What makes a better nanobody against PilZ

The target is the pilus assembly protein PilZ from Methylobacterium iners.

Target sequence: MDANLRKFPRQNAFKIGVIRIDNCSPDIECLIWDDSEAGARIEPIGEDAVPDEFELFLDDLQARRSCRVIWRQGRKIGVVFTV

Starting nanobody, numbered sequentially along its chain: EVQLVESGGGLVQPGGSLRLSCAASGFTITSYAMAWFRQAPGKEREGVSGILPRHDATYYADSVKGRFTISSDNAKNTVYLQMNSLRPEDTAVYYCARGPLRLRGYFIPSSYDYWGKGTLVTVSS

Predicted structure:
Amino acid sequence: MDANLRKFPRQNAFKIGVIRIDNCSPDIECLIWDDSEAGARIEPIGEDAVPDEFELFLDDLQARRSCRVIWRQGRKIGVVFTV
Amino acid sequence: EVQLVESGGGLVQPGGSLRLSCAASGFTITSYAMAWFRQAPGKEREGVSGILPRHDATYYADSVKGRFTISSDNAKNTVYLQMNSLRPEDTAVYYCARGPLRLRGYFIPSSYDYWGKGTLVTVSS
Repeated sequence: MDANLRKFPRQNAFKIGVIRIDNCSPDIECLIWDDSEAGARIEPIGEDAVPDEFELFLDDLQARRSCRVIWRQGRKIGVVFTV
Repeated sequence: EVQLVESGGGLVQPGGSLRLSCAASGFTITSYAMAWFRQAPGKEREGVSGILPRHDATYYADSVKGRFTISSDNAKNTVYLQMNSLRPEDTAVYYCARGPLRLRGYFIPSSYDYWGKGTLVTVSS
């Protein structure tokens, strides 16, 4: 068995997301650090305020999900997808 | 007054390592996207790696994943590229670039508004 335990350089993998609050507000680009069928952990790249409910564009901006915030920690935000 | 000064280039044997530095002045790197591009003779400039220093969010060209590591020291306003397992095809002038905070177009040169003069890396076979 080749137990290659060589450590690779650390890489912070993320996906690209876009937060849409409403049609009157600019879209907000965000990092998507983790996502599942149930929710996501995201981080806006700017200083924009993100409300408790919004639309999230993901999957190369081809999918849109309604979101509700369930936690905030620093710049990171945990959301659940609503139907 | 924006300046990007690369250093750390040189001649190295295949399999060797180099660490490039990009010292930024005239702006704070945490307000921008920072990237390394390279251009080999006869080739178009291509993206190597980038970072959003505020978020410690990094991205890499497929050809360098696992061999190169980008990082920043925000207190020193400096971006680094650690290059390991170097190959002759890594021979190029390496450029540091600054662009607006954005997530799309990060390997497109026109997305970047300031460039260093570059540092030459030669990997001799």

All structures and effects on binding here are computed predictions, not measurements.

Q: The starting design is the first template, the design to beat. Its CDR3 residue Tyr106 grazes the target's Ile16. Where is the Tyr106Leu candidate predicted to land relative to the template?

A: Far below it. No reliable bound pose emerges. So light a contact does not explain the loss; the aromatic ring may help shape the binder's own loop.

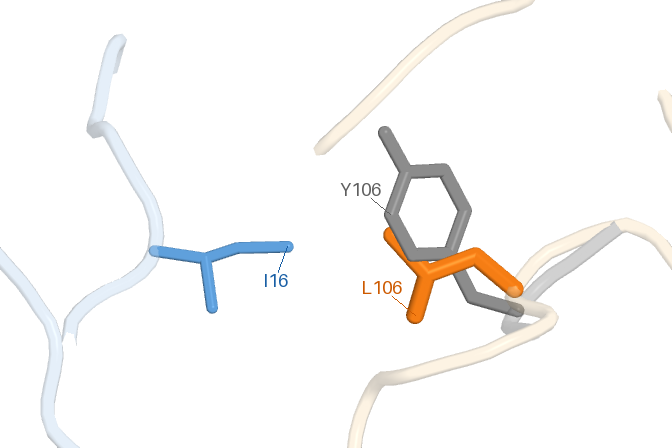
Tyr106Leu overlaid on the template's pose near Ile16, with the old side chain gray, the new one orange and target residues blue. Throughout, dashed lines are the polar contacts of just the one model drawn; only those that persist from model to model count as bonds in the text.

Q: In CDR2, Thr58 hydrogen-bonds to the backbone of the target's Asn12, while Tyr106 brushes its Ile16. Is Thr58Leu/Tyr106Leu predicted to be affinity-enhancing, affinity-reducing or affinity-neutral?

A: Strongly affinity-reducing, with no dependable pose. Tyr106Leu does this alone, so the pair says little about Thr58Leu.

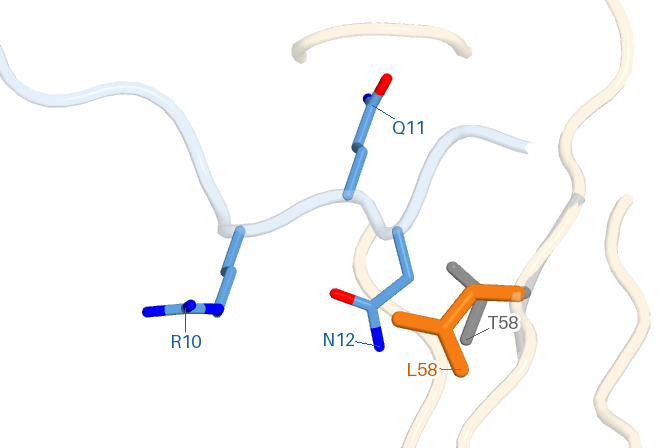
Thr58Leu overlaid on the template's pose beside the target's Arg10, Gln11 and Asn12.

Q: The binder's Ala33, in CDR1, has no steady target contact, and Thr58 bonds to the backbone of the target's Asn12. Is predicted binding enhanced by Ala33Lys/Thr58Leu?

A: Yes, enhanced, and this candidate becomes the template. Leu58 packs against Asn12 and forms a backbone-to-backbone hydrogen bond with it, while Lys33 makes no steady contact. The binder's Arg104 gains a backbone hydrogen bond to the target's Glu29, and its His55 loses one to the backbone of the target's Ile45. A snugger fit at Asn12 may help, but neither mutation can be credited alone.

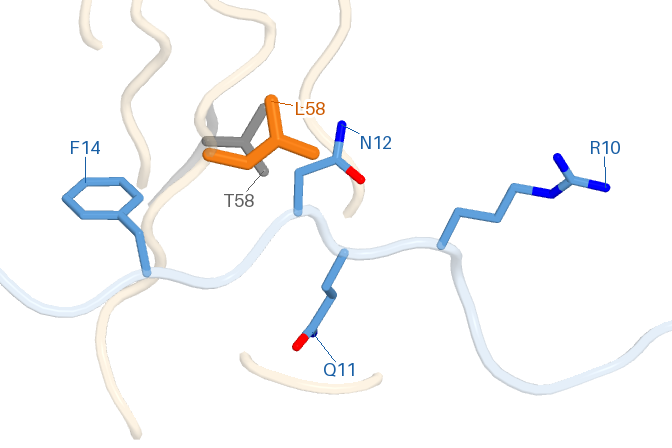
Thr58Leu with the target's Arg10, Gln11, Asn12 and Phe14.

Q: Ala57 in CDR2 nestles against the target's Phe14, Leu31 and Trp33, and Arg104 in CDR3 has its backbone bond to Glu29. What happens to predicted binding with Ala57Asn/Arg104Met?

A: It gets much weaker, and the pose becomes uncertain. A larger, polar asparagine probably suits that hydrophobic patch poorly, though Met104 could contribute.

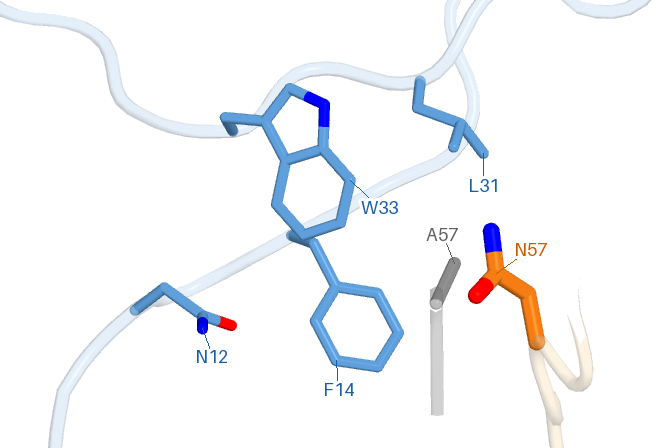
Ala57Asn with the target's Asn12, Phe14, Leu31 and Trp33.

Q: Tyr59 in CDR2 rests on the target's Phe14. How does Tyr59Met affect predicted affinity?

A: Affinity decreases. Met59 touches both Phe14 and Ile16. The binder's Leu52 gains packing on the target's Leu31, while its Tyr106 loses packing on Ile16. A flexible chain may be a poorer partner for Phe14 than an aromatic ring.

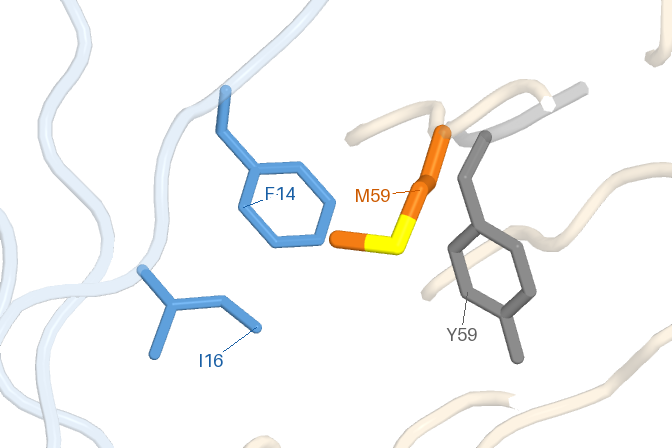
Tyr59Met with the target's Phe14 and Ile16.

Q: Leu103 in CDR3 lies against the target's Ile16, Glu29, Cys30, Leu31 and Ile45, with a backbone hydrogen bond to Glu29. Is Leu103Lys predicted to make the binder stickier?

A: No, far less sticky, with no convincing pose. Although Glu29 is acidic, this patch of mostly strand residues is largely hydrophobic, and burying a charge there is probably costly.

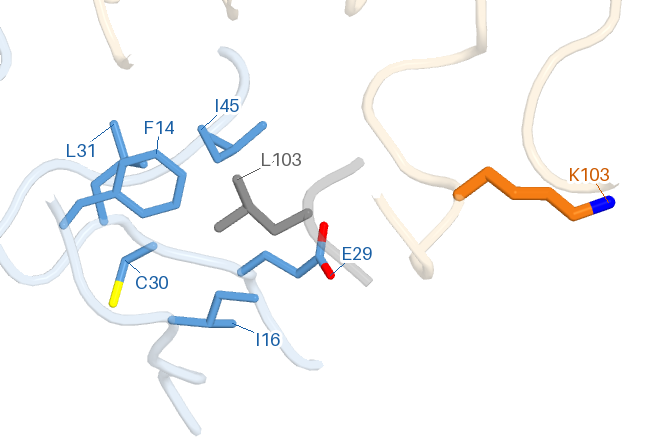
Leu103Lys overlaid on the template's pose among the target's Ile16, Glu29, Cys30, Leu31 and Ile45.

Q: Ala57 meets the target's Phe14, Leu31 and Trp33, and Leu103 covers the neighbouring patch and bonds to its Glu29. Where is Ala57Arg/Leu103Pro predicted to land relative to the template?

A: Far below it, without a trustworthy pose. Arginine likely crowds alanine's space, while proline lacks both leucine's reach and a backbone NH to donate. Either could suffice.

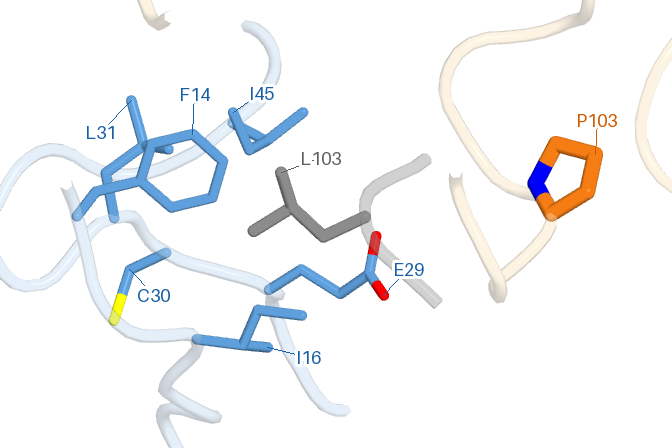
Leu103Pro overlaid on the template's pose near the target's Ile16, Glu29, Leu31 and Ile45.

Q: Leu52 in CDR2 grazes the target's Ile45, and Leu101 in CDR3 packs against it. Is Leu52Gly/Leu101Val predicted to enhance affinity, reduce it or leave it alone?

A: To reduce it sharply, with no settled pose. Both mutations remove hydrophobic bulk near Ile45, and glycine may also loosen CDR2. Their effects cannot be separated.

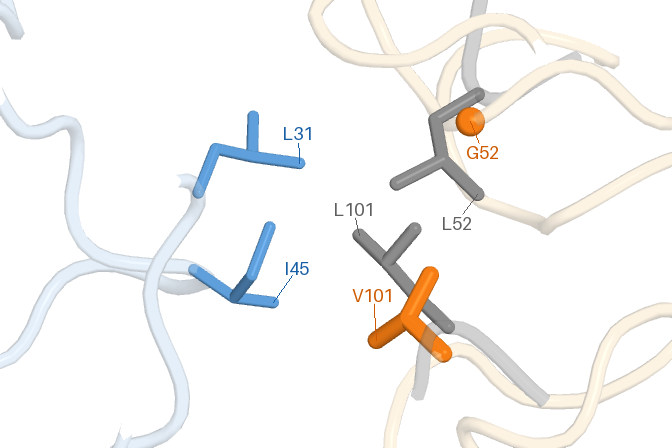
Leu52Gly/Leu101Val overlaid on the template's pose near the target's Leu31 and Ile45.

Q: Arg104 holds the target's Glu29 through a backbone hydrogen bond. Is predicted binding enhanced by Arg104Leu?

A: No, essentially unaltered, so the template stays. Leu104 keeps the bond and packs against the target's Ile16 and Leu61. The positive charge seems dispensable, which points toward Asn57 as the trouble in Ala57Asn/Arg104Met, although methionine is untested alone.

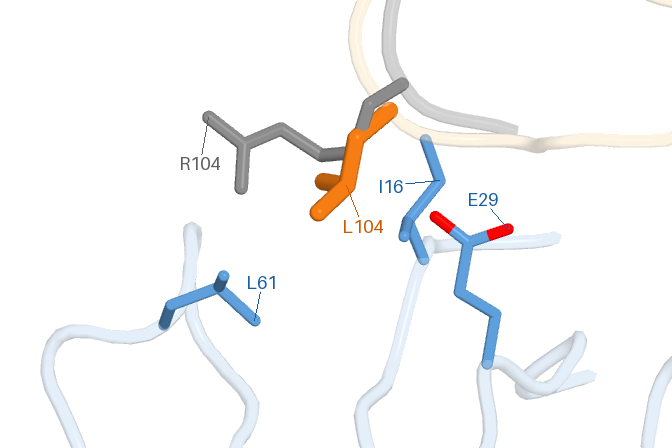
Arg104Leu with the target's Ile16, Glu29 and Leu61.

Q: His55 in CDR2 sits against the target's Leu31, Glu43 and Ile45 and hydrogen-bonds to Glu43. What happens to predicted binding if we go with His55Tyr?

A: It improves, and this candidate becomes the template, keeping Lys33 and Leu58. Tyr55 retains the packing, extends it to the target's Arg75, and trades the Glu43 bond for one to the backbone of the target's Gly46. The longer side chain probably fills the site better while placing its hydroxyl within reach of that loop.

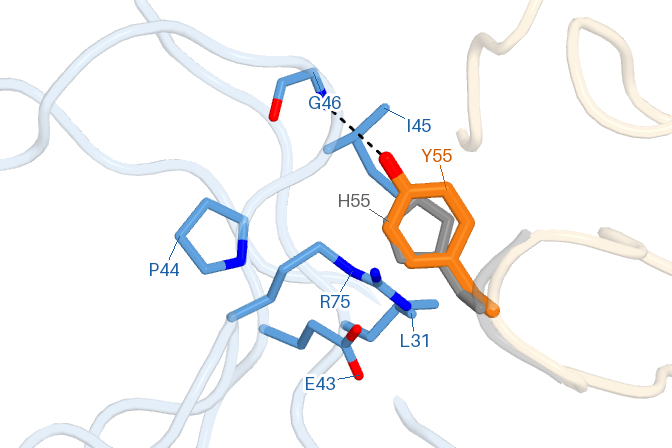
His55Tyr with the target's Leu31, Glu43, Ile45, Gly46 and Arg75.

Q: Tyr55 now packs against the target's Leu31, Glu43, Ile45 and Arg75 and bonds to Gly46. What is the predicted effect of Tyr55Phe on affinity?

A: Affinity decreases sharply. Phe55 touches the same residues but cannot bond to Gly46, and the binder's Arg54 loses its packing on Arg75. Only the hydroxyl is removed, so its hydrogen bond appears important.

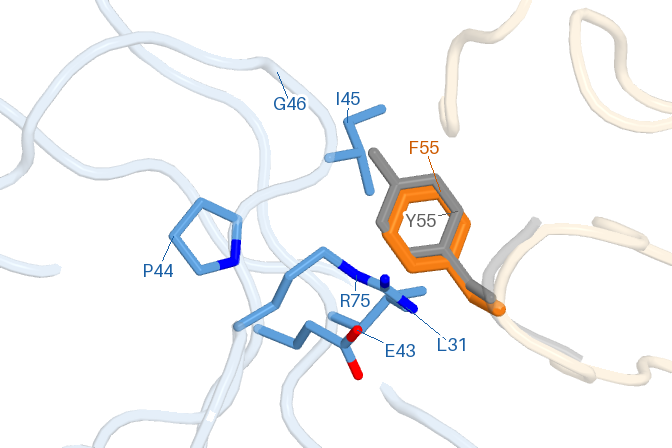
Tyr55Phe with the target's Leu31, Glu43, Ile45, Gly46 and Arg75.

Q: Arg54 in CDR2 forms a salt bridge with the target's Glu47. It also packs against the target's like-charged Arg75 and makes a backbone hydrogen bond to it. Arg102 in CDR3 skims the target's Glu29. Is Arg54Leu/Arg102Gly predicted to make the binder stickier?

A: No, much less sticky. Leu54 keeps the Arg75 contacts but loses the salt bridge, and Gly102 only brushes the target's Glu29 and Ile45. The pose shifts, and the binder's Asp56 loses its hydrogen bonds to the target's Asn12. The lost charge pairing, a floppier CDR3 or both may outweigh any relief from repulsion.

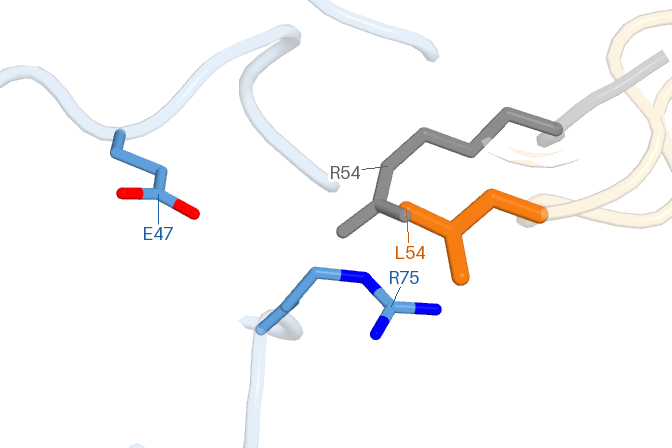
Arg54Leu with the target's Glu47 and Arg75.

Q: Tyr55 spans the target's Leu31, Glu43, Ile45 and Arg75 and bonds to Gly46. Where is Tyr55Ala predicted to land relative to the template?

A: Far below it, with no credible pose. A methyl group presumably supplies neither the ring's packing nor the hydrogen bond.

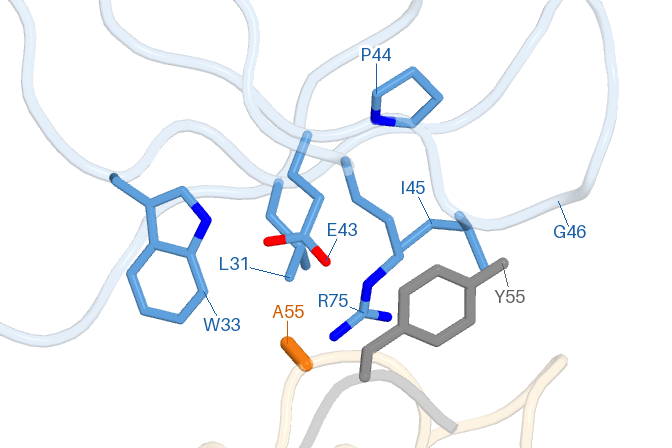
Tyr55Ala with the target's Leu31, Glu43, Ile45, Gly46 and Arg75.

Q: Arg102 lightly touches the target's Glu29, and Leu103 fills the patch between its Ile16 and Ile45. Is Arg102Tyr/Leu103Val predicted to be affinity-enhancing, affinity-reducing or affinity-neutral?

A: Strongly affinity-reducing, and the pose is unresolved. Valine is hydrophobic but may be too short to span the patch. Tyr102 could also disturb the loop.

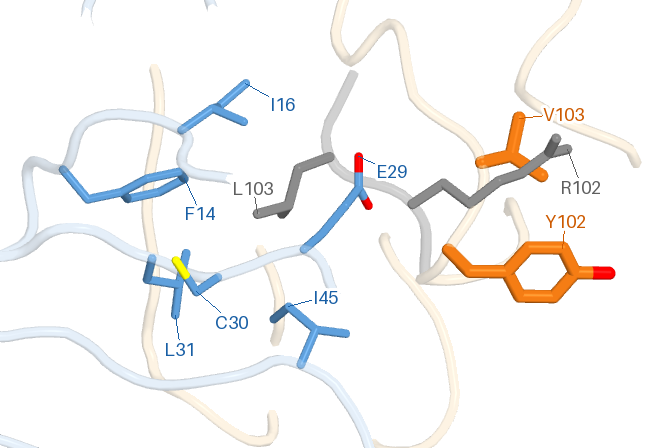
Arg102Tyr/Leu103Val overlaid on the template's pose near the target's Ile16, Glu29, Leu31 and Ile45.

Q: Tyr59 leans on the target's Phe14, and Leu103 on the patch around its Ile16 and Leu31. Is predicted binding enhanced by Tyr59Asn/Leu103Asn?

A: No, greatly diminished, with no reliable pose. Asparagine is near leucine in size, but polar amides probably match both hydrophobic surfaces poorly. Neither mutation is isolated.

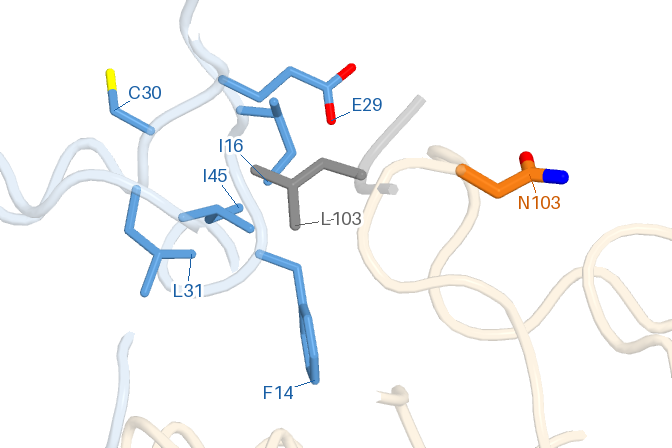
Leu103Asn with the target's Phe14, Ile16, Glu29, Leu31 and Ile45.

Q: Tyr55 packs between the target's Leu31 and Arg75 and bonds to Gly46, while Leu101 now just grazes its Glu29 and Ile45. What happens to predicted binding with Tyr55Ile/Leu101Tyr?

A: It gets much weaker, leaving no clear pose. Isoleucine has neither ring nor hydroxyl, which fits the losses with phenylalanine and alanine. The part played by Tyr101 is unknown.

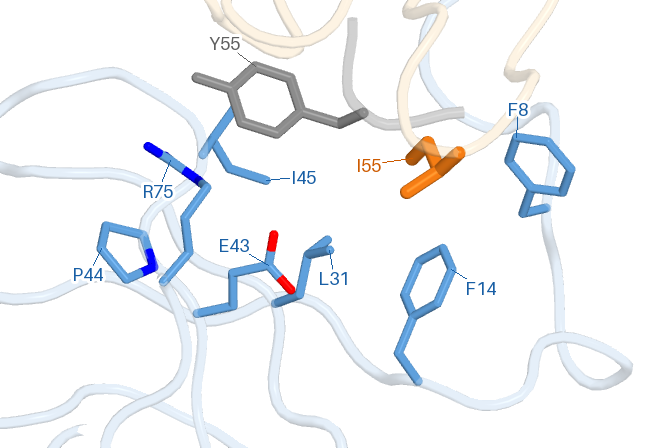
Tyr55Ile with the target's Leu31, Glu43, Ile45 and Arg75.

Q: Tyr55 has its ring packing and its bond to the target's Gly46, while Pro100 in CDR3 has no steady target contact. How does Tyr55His/Pro100Glu affect predicted affinity?

A: Affinity decreases. His55 bonds to the target's Glu43 again but no longer reaches Gly46 or Arg75, and Glu100 makes no steady contact. The binder's Asp56 and Leu58 each lose a hydrogen bond to the target's Asn12. Undoing His55Tyr could explain the drop, though removing proline may also relax CDR3.

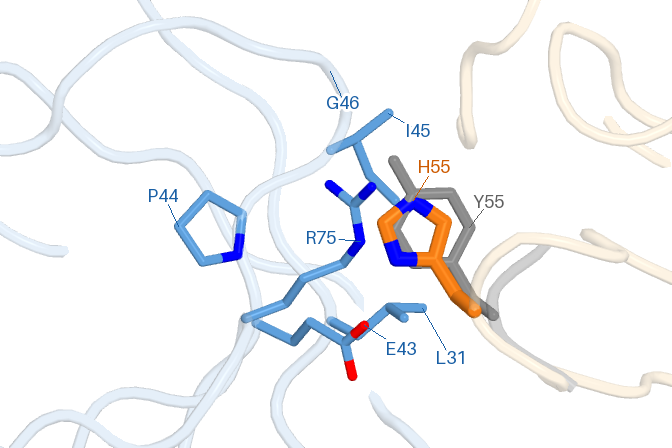
Tyr55His with the target's Leu31, Glu43, Ile45, Gly46 and Arg75.

Q: Tyr59 packs against the target's Phe14. Is Tyr59Arg predicted to make the binder stickier?

A: No, less sticky. Arg59 reaches Phe14 and Ile16, while the binder's Arg54 loses its packing on the target's Arg75. As with methionine, touching more residues apparently does not make up for the aromatic ring.

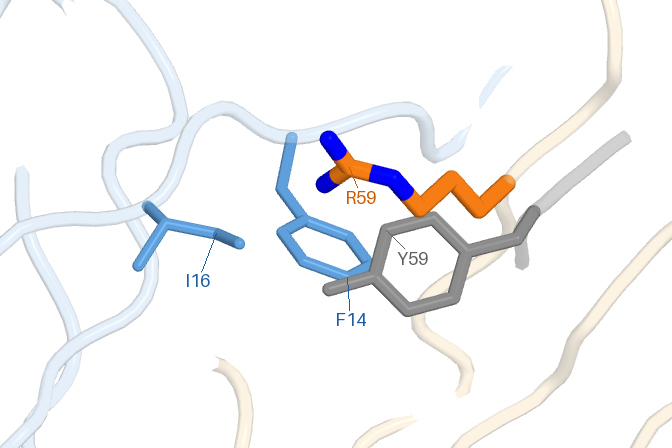
Tyr59Arg with the target's Phe14 and Ile16.

Q: Asp56 in CDR2 hydrogen-bonds to the target's Asn12 through backbone and side chain, and Leu103 covers the patch around its Ile16 and Leu31. Where is Asp56Asn/Leu103Ser predicted to land relative to the template?

A: Far below it, with no dependable pose. Asparagine can still form hydrogen bonds, so the small, polar Ser103 is the likelier cause, though the pair cannot prove it.

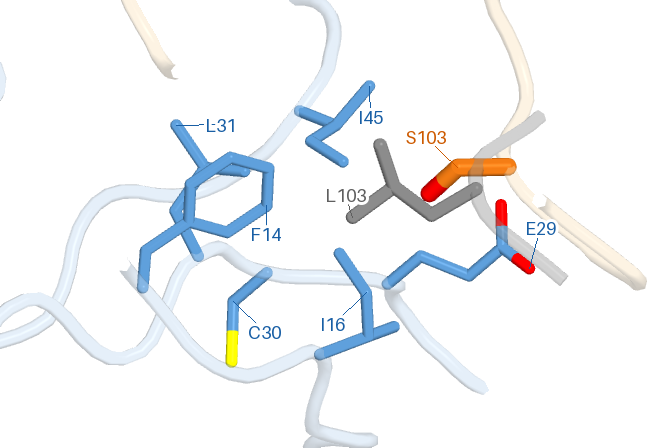
Leu103Ser with the target's Ile16, Glu29, Cys30, Leu31 and Ile45.

The best design overall carries Ala33Lys/His55Tyr/Thr58Leu. It has a confidently modelled interface and is predicted to bind far better than the starting nanobody.

Final sequence: EVQLVESGGGLVQPGGSLRLSCAASGFTITSYKMAWFRQAPGKEREGVSGILPRYDALYYADSVKGRFTISSDNAKNTVYLQMNSLRPEDTAVYYCARGPLRLRGYFIPSSYDYWGKGTLVTVSS

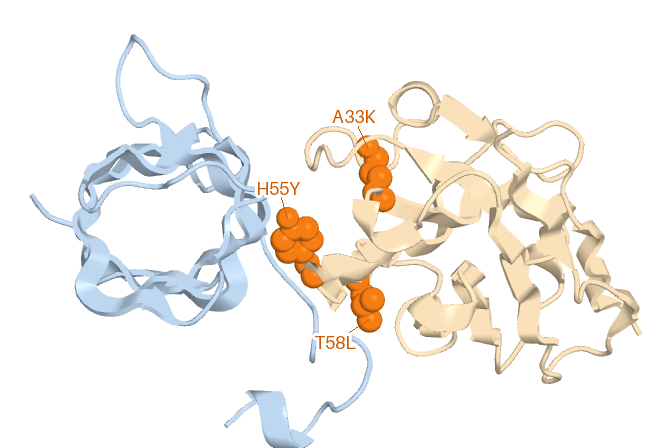
The final complex, with the target pale blue, the binder pale orange and the mutated side chains as orange spheres.

The predictions favor an interface carried by CDR2 and by Leu103 in CDR3. At binder position 55 they prefer tyrosine, which packs against the target's Leu31, Glu43, Ile45 and Arg75 and hydrogen-bonds to the Gly46 backbone. At 103 they prefer leucine on the hydrophobic patch around the target's Ile16 and Leu31, and at 59 an aromatic ring against its Phe14.

With less certainty, since the evidence comes from paired mutations, they favor a small Ala57 beside the target's Trp33, Arg54 paired with its Glu47, Asp56 and Leu58 holding its Asn12, and Lys33 alongside Leu58. Position 104 accepts arginine or leucine, both keeping the backbone bond to the target's Glu29.

The predictions argue against charged, polar or shorter side chains at binder position 103, bulk at 57, flexible chains at 59, and losing the hydroxyl at 55. They also favor keeping Tyr106, even though it has little contact with the target.